# Reshaping a minibinder against an Azospirillum PAS domain protein

The target was a PAS domain-containing protein from Azospirillum, possibly just one domain of it: MLGLLHRSGRQGAAARPVAPVEVHRQPDGFALEWQQHVKALRRAHAEFGPGFVADLKAAGLLDRCLVMTSERVDGPLVFRFVGHPTIGVFGREWARRQIGKPLEADPFWECTAPMAAVYEEATNADPVFNRCLLAGLLPSPVPFCHMVVGWRDPLGRRAVVSAIDA

The starting design was a 78-residue minibinder: SRRRRRVERAIAAIRRAYDRALESGRSGISLDVYPFRDPDGDLAILAMLSYSGSATREEIRRAQAAFDRFAERVLRRL

Backbone model:
Amino acid sequence: MLGLLHRSGRQGAAARPVAPVEVHRQPDGFALEWQQHVKALRRAHAEFGPGFVADLKAAGLLDRCLVMTSERVDGPLVFRFVGHPTIGVFGREWARRQIGKPLEADPFWECTAPMAAVYEEATNADPVFNRCLLAGLLPSPVPFCHMVVGWRDPLGRRAVVSAIDA
Amino acid sequence: SRRRRRVERAIAAIRRAYDRALESGRSGISLDVYPFRDPDGDLAILAMLSYSGSATREEIRRAQAAFDRFAERVLRRL
């Protein structure tokens, strides 16, 4: 949140928009084996729901993921579960406070906004993979990668799971 | 501020080194670098390496290796 006014879909804080993400033809060559497992689970679940989350947890992978959903047709993505890698960057207290809140309410929104564009792309296309570096936030830079899978139902409600390796 | 200038220089260095590693920079791979402010107002950086469907396996491998080397150099500047 920028602190003064709530604005849905604010995009102007980024110095440069994220380039359009194209479908990655060979993400398997760059995603880790466990991320490929998450991708396989995504394919096994045409719709997002408790069954996917249960399978993810049974595979021991939920704690490495970030889960977000939109309950409204045109509403924002909302934090539903925050795994260990994200807690490691922003803190456990931040994670507790963000559950149930839209991405735009995040005190780190300027960091989150480029990520939110990737999340939305994943709801409209095949999984998205990025290799990333977060620098200046912690004493040491944080290299990580994420493989992001998403769902969009016929009513436009979305769900996103980011499988993060840091 | 001093930190702001260091962050801006790190961004510029990342972009230049990345462009050199990709030998002219034409590929199905892009690097986006986002300066942002944390809640305390301090500048930080998010860098994201993205791939298009036209990028070859070898191009992606080279870009990832170059990106990892830049990540290590950025550590020393921040």
């Amino acid at each position: 949140m920028l602190g003064l006014l709530h604005r849905s879909g604010r995009q102007g804080a980024a110095a440069r928009p994220v380039a359009p993400v194209e479908v990655h033809r060979q993400p398997d060559g760059f995603a880790l084996e466990w991320q490929q497992h998450v991708k396989a689970l995504r394919r096994a679940h045409a719709e997002f729901g408790p069954g996917f989350v249960a399978d993810l947890k049974a595979a021991g992978l939920l704690d490495r993921c970030l889960v977000m959903t939109s309950e409204r047709v045109d509403g924002p993505l909302v934090f539903r579960f925050v795994g260990h890698p994200t807690i490691g960057v922003f803190g456990r207290e931040w994670a507790r406070r963000q559950i149930g809140k839209p991405l735009e309410a995040d005190p780190f929104w300027e960091c989150t906004a480029p990520m939110a564009a990737v999340y939305e792309e994943a709801t409209n296309a095949d999984p998205v993979f990025n290799r990333c570096l977060l620098a200046g936030l912690l004493p040491s830079p944080v290299p990580f990668c994420h493989m992001v899978v998403g769902w969009r139902d016929p009513l436009g409600r979305r769900a996103v799971v980011s499988a993060i390796d840091a | 501020s001093r930190r702001r200038r260091r962050v801006e220089r790190a961004i510029a260095a990342i972009r230049r080194a990345y462009d050199r590693a990709l030998e002219s920079g034409r590929s199905g791979i892009s690097l986006d670098v986002y300066p942002f402010r944390d809640p305390d107002g301090d500048l930080a950086i998010l860098a994201m390496l993205s791939y298009s469907g036209s990028a070859t396996r070898e191009e992606i491998r080279r870009a990832q290796a170059a990106f990892d080397r830049f990540a290590e150099r950025v550590l020393r500047r921040l």

The site centered on a target strand running from Phe129 to Ala135. The binder's second strand paired with it, making backbone hydrogen bonds from Ile45, Ala47 and Leu49. On one side, the binder's first strand lay against target residues Glu110, Cys111 and Pro114. On the other, its second helix covered the target's Phe30, Arg131, Leu133 and Pro141.

All structures and binding effects here were computed by a model, and none was measured. Each variant was built on, and compared with, the best design up to that point, called the template.

## The rim of the site and the binder's helices

The first variant was p.Ser30His/p.Ser52Glu. The binder's Ser30, on the first strand, had only grazed the target's Ala19, while Ser52, in a loop, had rested against the target's Glu22. Under these substitutions, the predicted affinity rose, and the variant became the template.

His30 packed against the target's His24, and Glu52 formed a backbone-to-backbone hydrogen bond with the target's Arg25. A better hold on this early stretch of the target may explain the gain, though neither substitution can be credited separately.

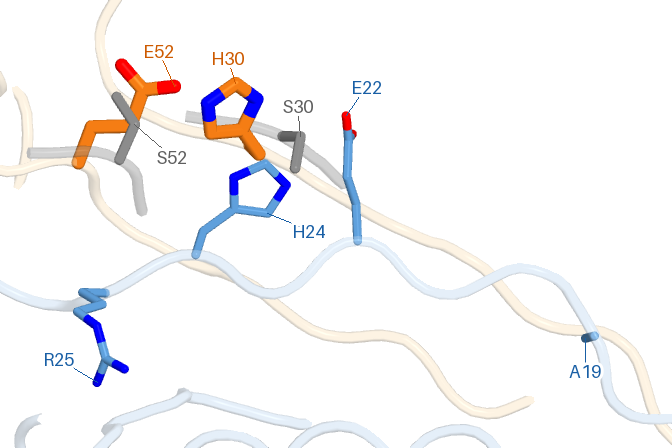
Close-up of p.Ser30His/p.Ser52Glu, with old side chains in gray, new ones in orange, and target residues Ala19, Glu22, His24 and Arg25 in blue. In every panel, a dashed line is a polar contact in that particular model; only those that persist from model to model count as bonds in the text.

In p.Arg3Glu/p.Asp68His, both helices changed. Arg3 had donated a hydrogen bond to the backbone of the target's Gly136, and Asp68 had formed a salt bridge with the target's Arg131. The model's verdict was that this was probably a worse binder, and the template stayed.

Neither new residue kept a steady contact, and the binder's Gln64 also came away from Arg131. Glutamate cannot replace arginine as a hydrogen bond donor, and histidine lacks the negative charge that complemented Arg131. Either loss could have mattered.

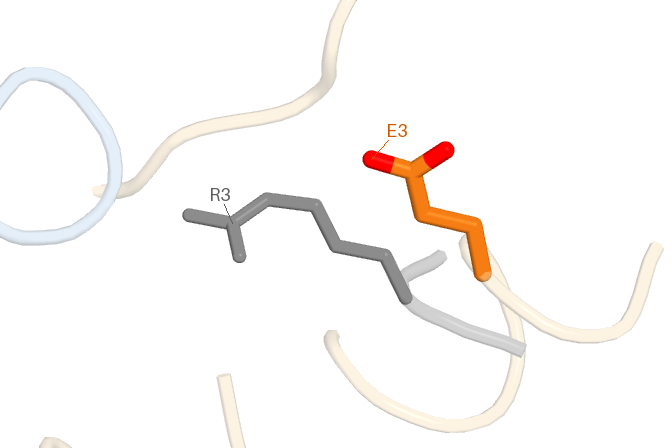
Close-up of p.Arg3Glu, with the old binder laid onto the new pose and no target residue near enough to draw.

Next came p.Ala17Ile/p.Gln64Asn. Ala17, in the first helix, had no steady target contact, and Gln64, in the second, had packed against the target's Arg131. The binder bearing this pair was predicted to outperform the template, and both substitutions were carried forward.

Ile17 stayed clear of the target, the shorter Asn64 lay against the target's Phe30, and the binder's Ala71 lost touch with the target's Leu133. These contacts offer no clear explanation. Isoleucine might have improved packing within the binder, but that is conjecture.

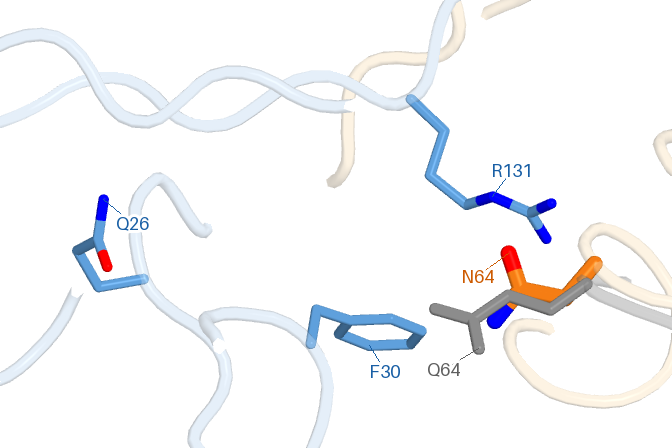
Close-up of p.Gln64Asn with target residues Gln26, Phe30 and Arg131.

The variant p.Phe67Trp/p.Leu75Phe enlarged two side chains on the second helix. Phe67 had lain across the target's Arg131, Cys132 and Leu133, and Leu75 against its Pro141. Of the two designs, the template was the better predicted binder, so it was kept.

Trp67 retained the same partners, and Phe75 reached the target's Ser140 as well as Pro141. Elsewhere, the binder's His30 and Ser50 packed on the target's His24, while its Met48 lost the target's Met115. The larger rings may have disturbed the fit, even as new contacts appeared.

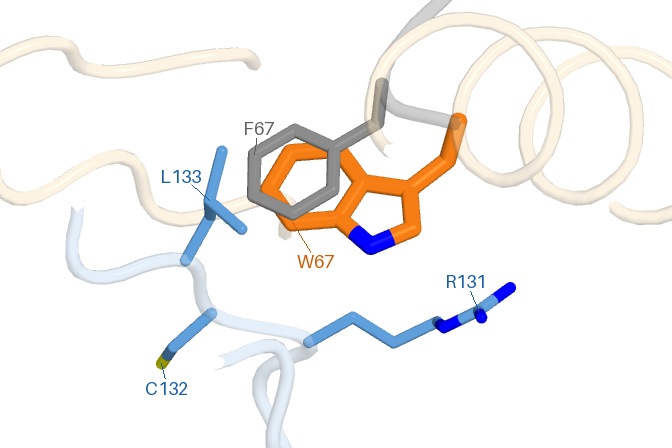
Close-up of p.Phe67Trp with target residues Arg131, Cys132 and Leu133.

## The paired strand at Arg131

The substitution p.Leu49Pro fell within the binder's second strand. Leu49 had hydrogen-bonded through its backbone to the target's Asn130 and Arg131, and had also packed against Arg131. According to the prediction, this variant bound far worse than the template, and it was dropped.

Pro49 still touched Arg131, but its hydrogen bonds were gone and the pose shifted. The binder's Met48 and Ser50 lost the target's Asn130, and Tyr51 lost the target's Phe129. Proline has no backbone NH and fits poorly in a regular strand, so it probably unzipped this end of the pairing.

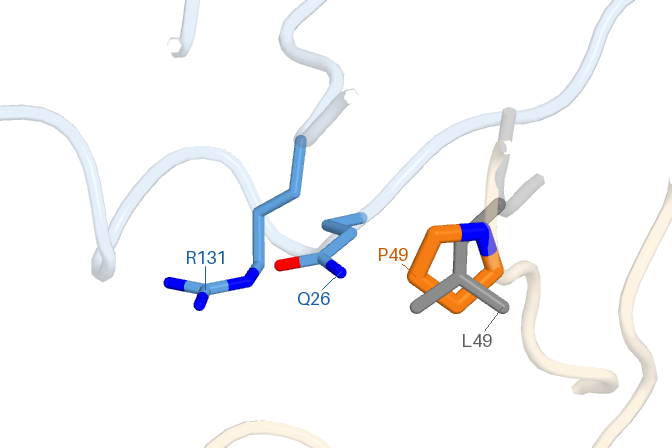
Close-up of p.Leu49Pro with target residues Gln26 and Arg131.

In p.Leu49Trp/p.Leu75Tyr, aromatic residues replaced that same strand leucine and the helix leucine that touched the target's Pro141. For this variant, predicted binding deteriorated sharply, leaving the template in place.

Trp49 preserved the backbone bonds, and Tyr75 packed on the target's Ser140 and Pro141, but the pose moved. The binder's Met48 traded the target's Asn130 for Val118, and Tyr51 picked up Arg131. Intact hydrogen bonds at position 49 were apparently not enough, and either bulky ring could have displaced the binder.

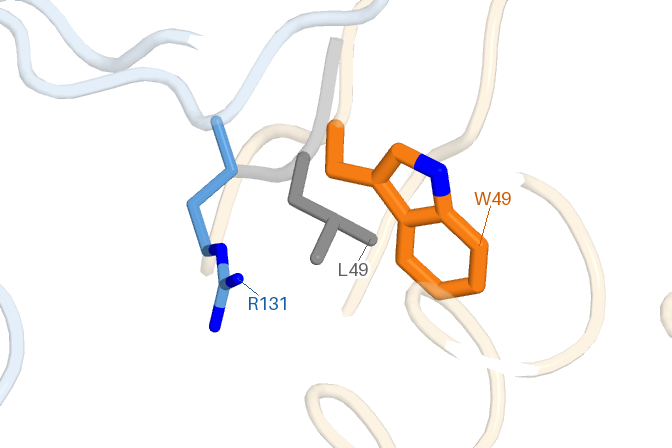
Close-up of p.Leu49Trp with the target's Arg131.

Tryptophan appeared again in p.Pro39Ile/p.Leu49Trp. The binder's Pro39 had sat in a loop against the target's Pro107 and Phe108, while Leu49 had held Asn130 and Arg131 as before. With these substitutions, the modelled affinity fell steeply, and neither was kept.

Ile39 touched the same residues as the proline. Trp49 held on to Arg131 but lost the bond to Asn130, the binder's Tyr51 left the target's Phe129, and the pose shifted. Both tryptophan variants thus moved the binder, which suggests crowding at position 49, although tryptophan was never tested alone.

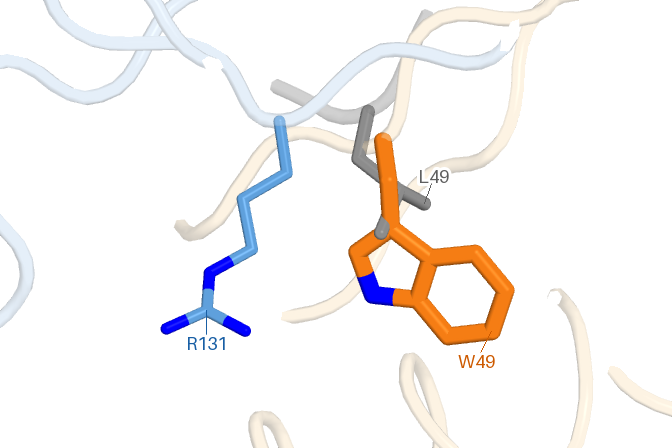
Close-up of p.Leu49Trp with the target's Arg131.

## The second helix and the strand beside it

The variant p.Ile60Leu exchanged one isomer for another in the second helix, where Ile60 had packed against the target's Phe30. The model marked it as a probable step down in binding, and the template stayed.

Leu60 still touched Phe30, while the distant hydrogen bond from the binder's Arg3 to the target's Gly136 disappeared. The local contacts do not explain the result, though isoleucine's branching may have suited this spot better.

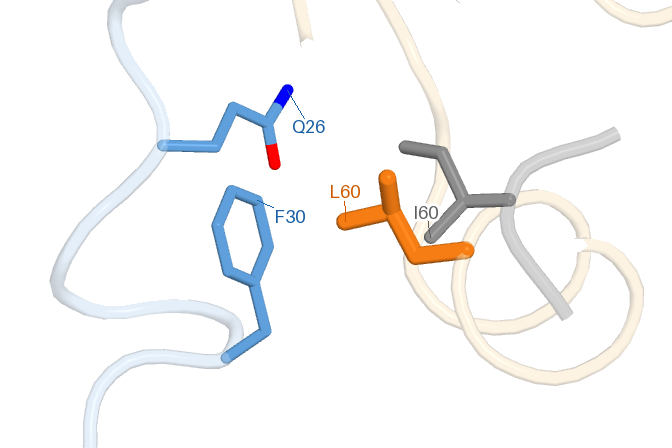
Close-up of p.Ile60Leu with target residues Gln26 and Phe30.

In p.Ile45Val/p.Glu52Ser, a strand residue was shortened and position 52 returned to serine. Ile45 had paired its backbone with the target's Ala135, and Glu52 by now only brushed the target's Val23 and His24. This binder was predicted to underperform the template by a wide margin and was set aside.

Val45 kept the backbone bond and also packed on Ala135, the binder's Leu46 gained the target's Phe144, and Ser52 had no steady contact. Little here accounts for so large a drop, and the two substitutions cannot be separated.

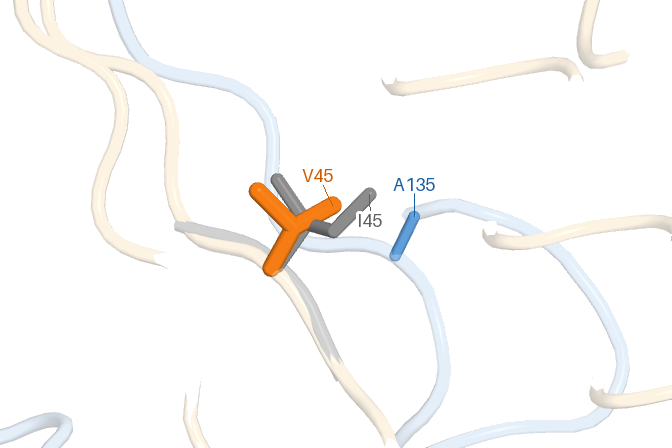
Close-up of p.Ile45Val with the target's Ala135.

The substitution p.Phe70Lys put a charged residue on the second helix, where Phe70 had made only glancing contact with the target's Leu133. Between template and variant, the better predicted binder was the variant, which became the new template.

Lys70 made no steady target contact itself. However, the binder's Asn64 now packed on the target's Arg131, and Glu72 on its Leu133 and Pro141, although the bond from Arg3 to Gly136 was lost. Removing a ring that contributed little to the interface may have let the helix settle more favorably.

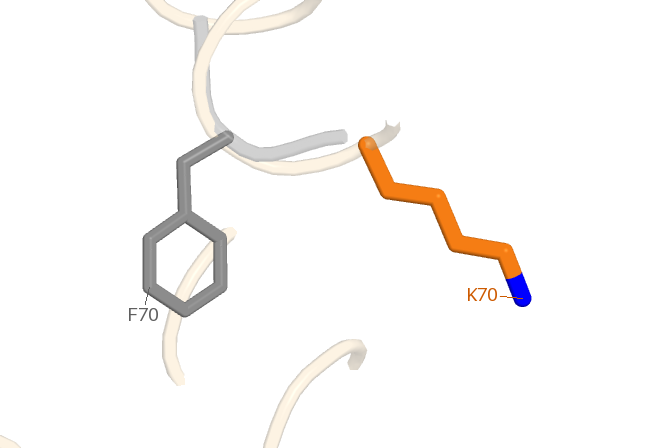
Close-up of p.Phe70Lys, with the old binder laid onto the new pose and no target residue near enough to draw.

## The patch around Leu133, Ala135 and Pro141

Then p.Leu75Tyr was tested on its own. In this template, Leu75 nestled among the target's Leu133, Ala135 and Pro141. The prediction had the variant binding far worse than the template, which was retained.

Tyr75 kept Ala135 and Pro141 but lost Leu133. The binder's Glu72 also left Pro141, and its Arg76 lost a hydrogen bond to the target's Ser140. This nonpolar patch seemed to suit a compact aliphatic side chain better than a long, rigid ring, consistent with the earlier phenylalanine and tyrosine variants.

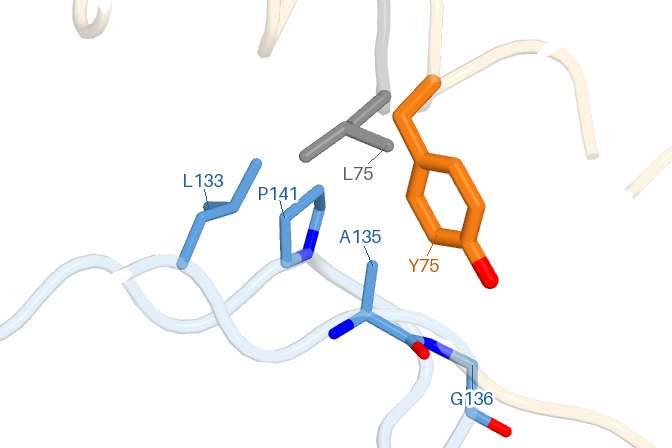
Close-up of p.Leu75Tyr with target residues Leu133, Ala135, Gly136 and Pro141.

The variant p.Met48Ile/p.Leu75Tyr combined that change at Leu75 with one on the second strand, where Met48 had reached the target's Met115, Asn130 and Cys132. Here computed binding deteriorated greatly, and the template stood.

Ile48 no longer reached Met115, and Tyr75 touched only Pro141. The binder's Phe36, Glu72 and Arg76 lost the target's Leu137, Leu133 and Ser140, respectively. Since tyrosine alone had already caused a large predicted loss, the result says little about isoleucine.

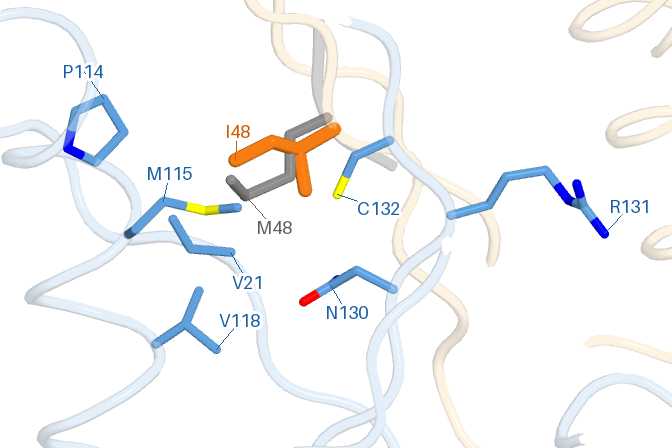
Close-up of p.Met48Ile with target residues Val21, Pro114, Met115, Val118, Asn130, Arg131 and Cys132.

In p.Asn64Asp/p.Leu78Pro, the replaced residues were Asn64, which had packed on the target's Arg131, and the terminal Leu78, which had covered its Ala135. Under this pair, the expected affinity dropped a long way, and both were discarded.

Asp64 gained a salt bridge to Arg131, but Pro78 made no steady contact and the pose shifted. The binder's Glu72 and Leu75 both lost Leu133, and Arg76 lost Ser140. Proline may have loosened the end of the helix, or the new charge pair may have drawn it out of position.

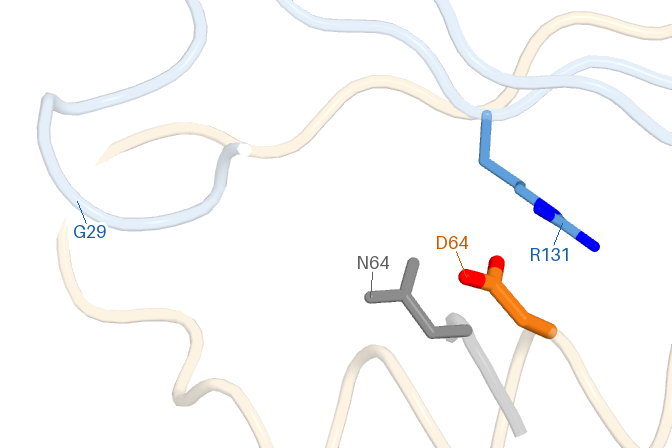
Close-up of p.Asn64Asp with target residues Gly29 and Arg131.

## The binder's sheet and the loop leading into it

The variant p.Asp32Asn/p.Met48Gln altered both strands. Asp32 had no steady target contact, whereas Met48 had spanned the target's Met115, Asn130 and Cys132. It was rated as probably a much worse binder and was not kept.

Asn32 remained out of contact, Gln48 touched only Cys132, and the pose shifted. The binder's Leu46 lost the target's Pro114, Leu49 lost its bond to Asn130, and Asn64 left Arg131. A polar amide plausibly fitted badly among these largely nonpolar neighbors, though Asn32 may have contributed.

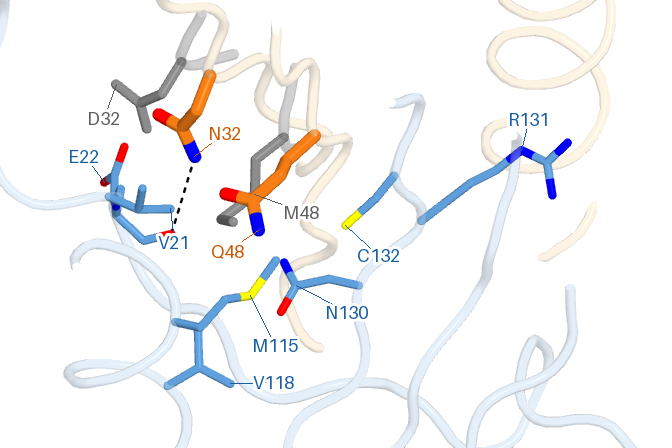
Close-up of p.Asp32Asn/p.Met48Gln with target residues Val21, Glu22, Met115, Val118, Asn130, Arg131 and Cys132.

The substitution p.Gly28Val sat in the loop before the first strand, where Gly28 had no steady contact with the target. The binder bearing it fell far short of the template in the prediction and was dropped.

Val28 made no steady contact either. The binder's Arg57 gained a hydrogen bond to the backbone of the target's Gly29, but Leu49 lost its bond to Asn130, Tyr51 lost Phe129, and Phe67 lost Arg131. Glycine allows backbone angles that valine resists, so a strained turn may have distorted the binding face.

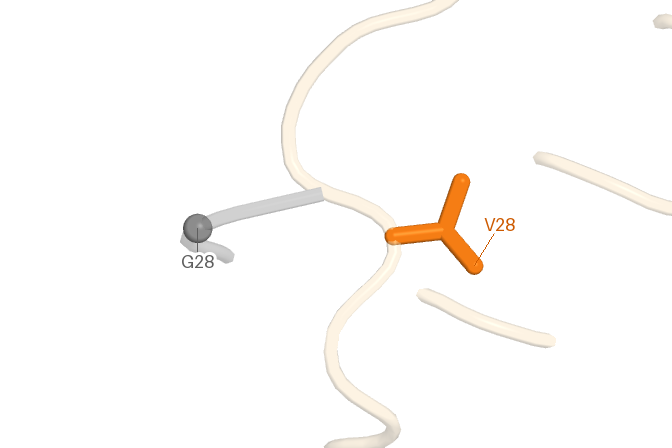
Close-up of p.Gly28Val, with the old binder laid onto the new pose and no target residue near enough to draw.

## The whole interface

The best design overall carried p.Ala17Ile/p.Ser30His/p.Ser52Glu/p.Gln64Asn/p.Phe70Lys. It was predicted to bind far better than the starting design, with a confidently modelled interface.

Its sequence was: SRRRRRVERAIAAIRRIYDRALESGRSGIHLDVYPFRDPDGDLAILAMLSYEGSATREEIRRANAAFDRKAERVLRRL

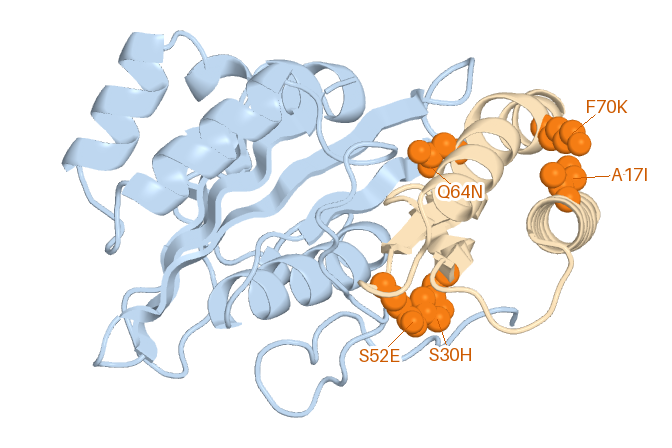
The whole final complex, with the target in pale blue, the binder in pale orange, and side chains that differ from the start as orange spheres.

Above all, the predictions favored a binder that paired a strand with the target's Asn130 to Ala135, through the backbones of binder positions 45, 47 and 49. They favored leucine at 49 and a long, nonpolar methionine at 48, reaching the target's Met115 and Cys132. The binder's Phe36 and Leu46 covered the neighboring surface around the target's Cys111, Pro114 and Leu134.

On the second helix, the favored arrangement put Phe67 across the target's Arg131 to Leu133, an acidic Asp68 beside Arg131, and leucines at 75 and 78 on the patch around Ala135. Away from direct contact, the predictions preferred lysine to phenylalanine at 70 and glycine to valine at 28.

The clearest things to avoid were proline at 49, tyrosine at 75 and valine at 28, with leucine at 60 a smaller predicted setback. Tryptophan at 49 or 67, glutamine at 48 and proline at 78 were also suspect, though each was tested only alongside another substitution.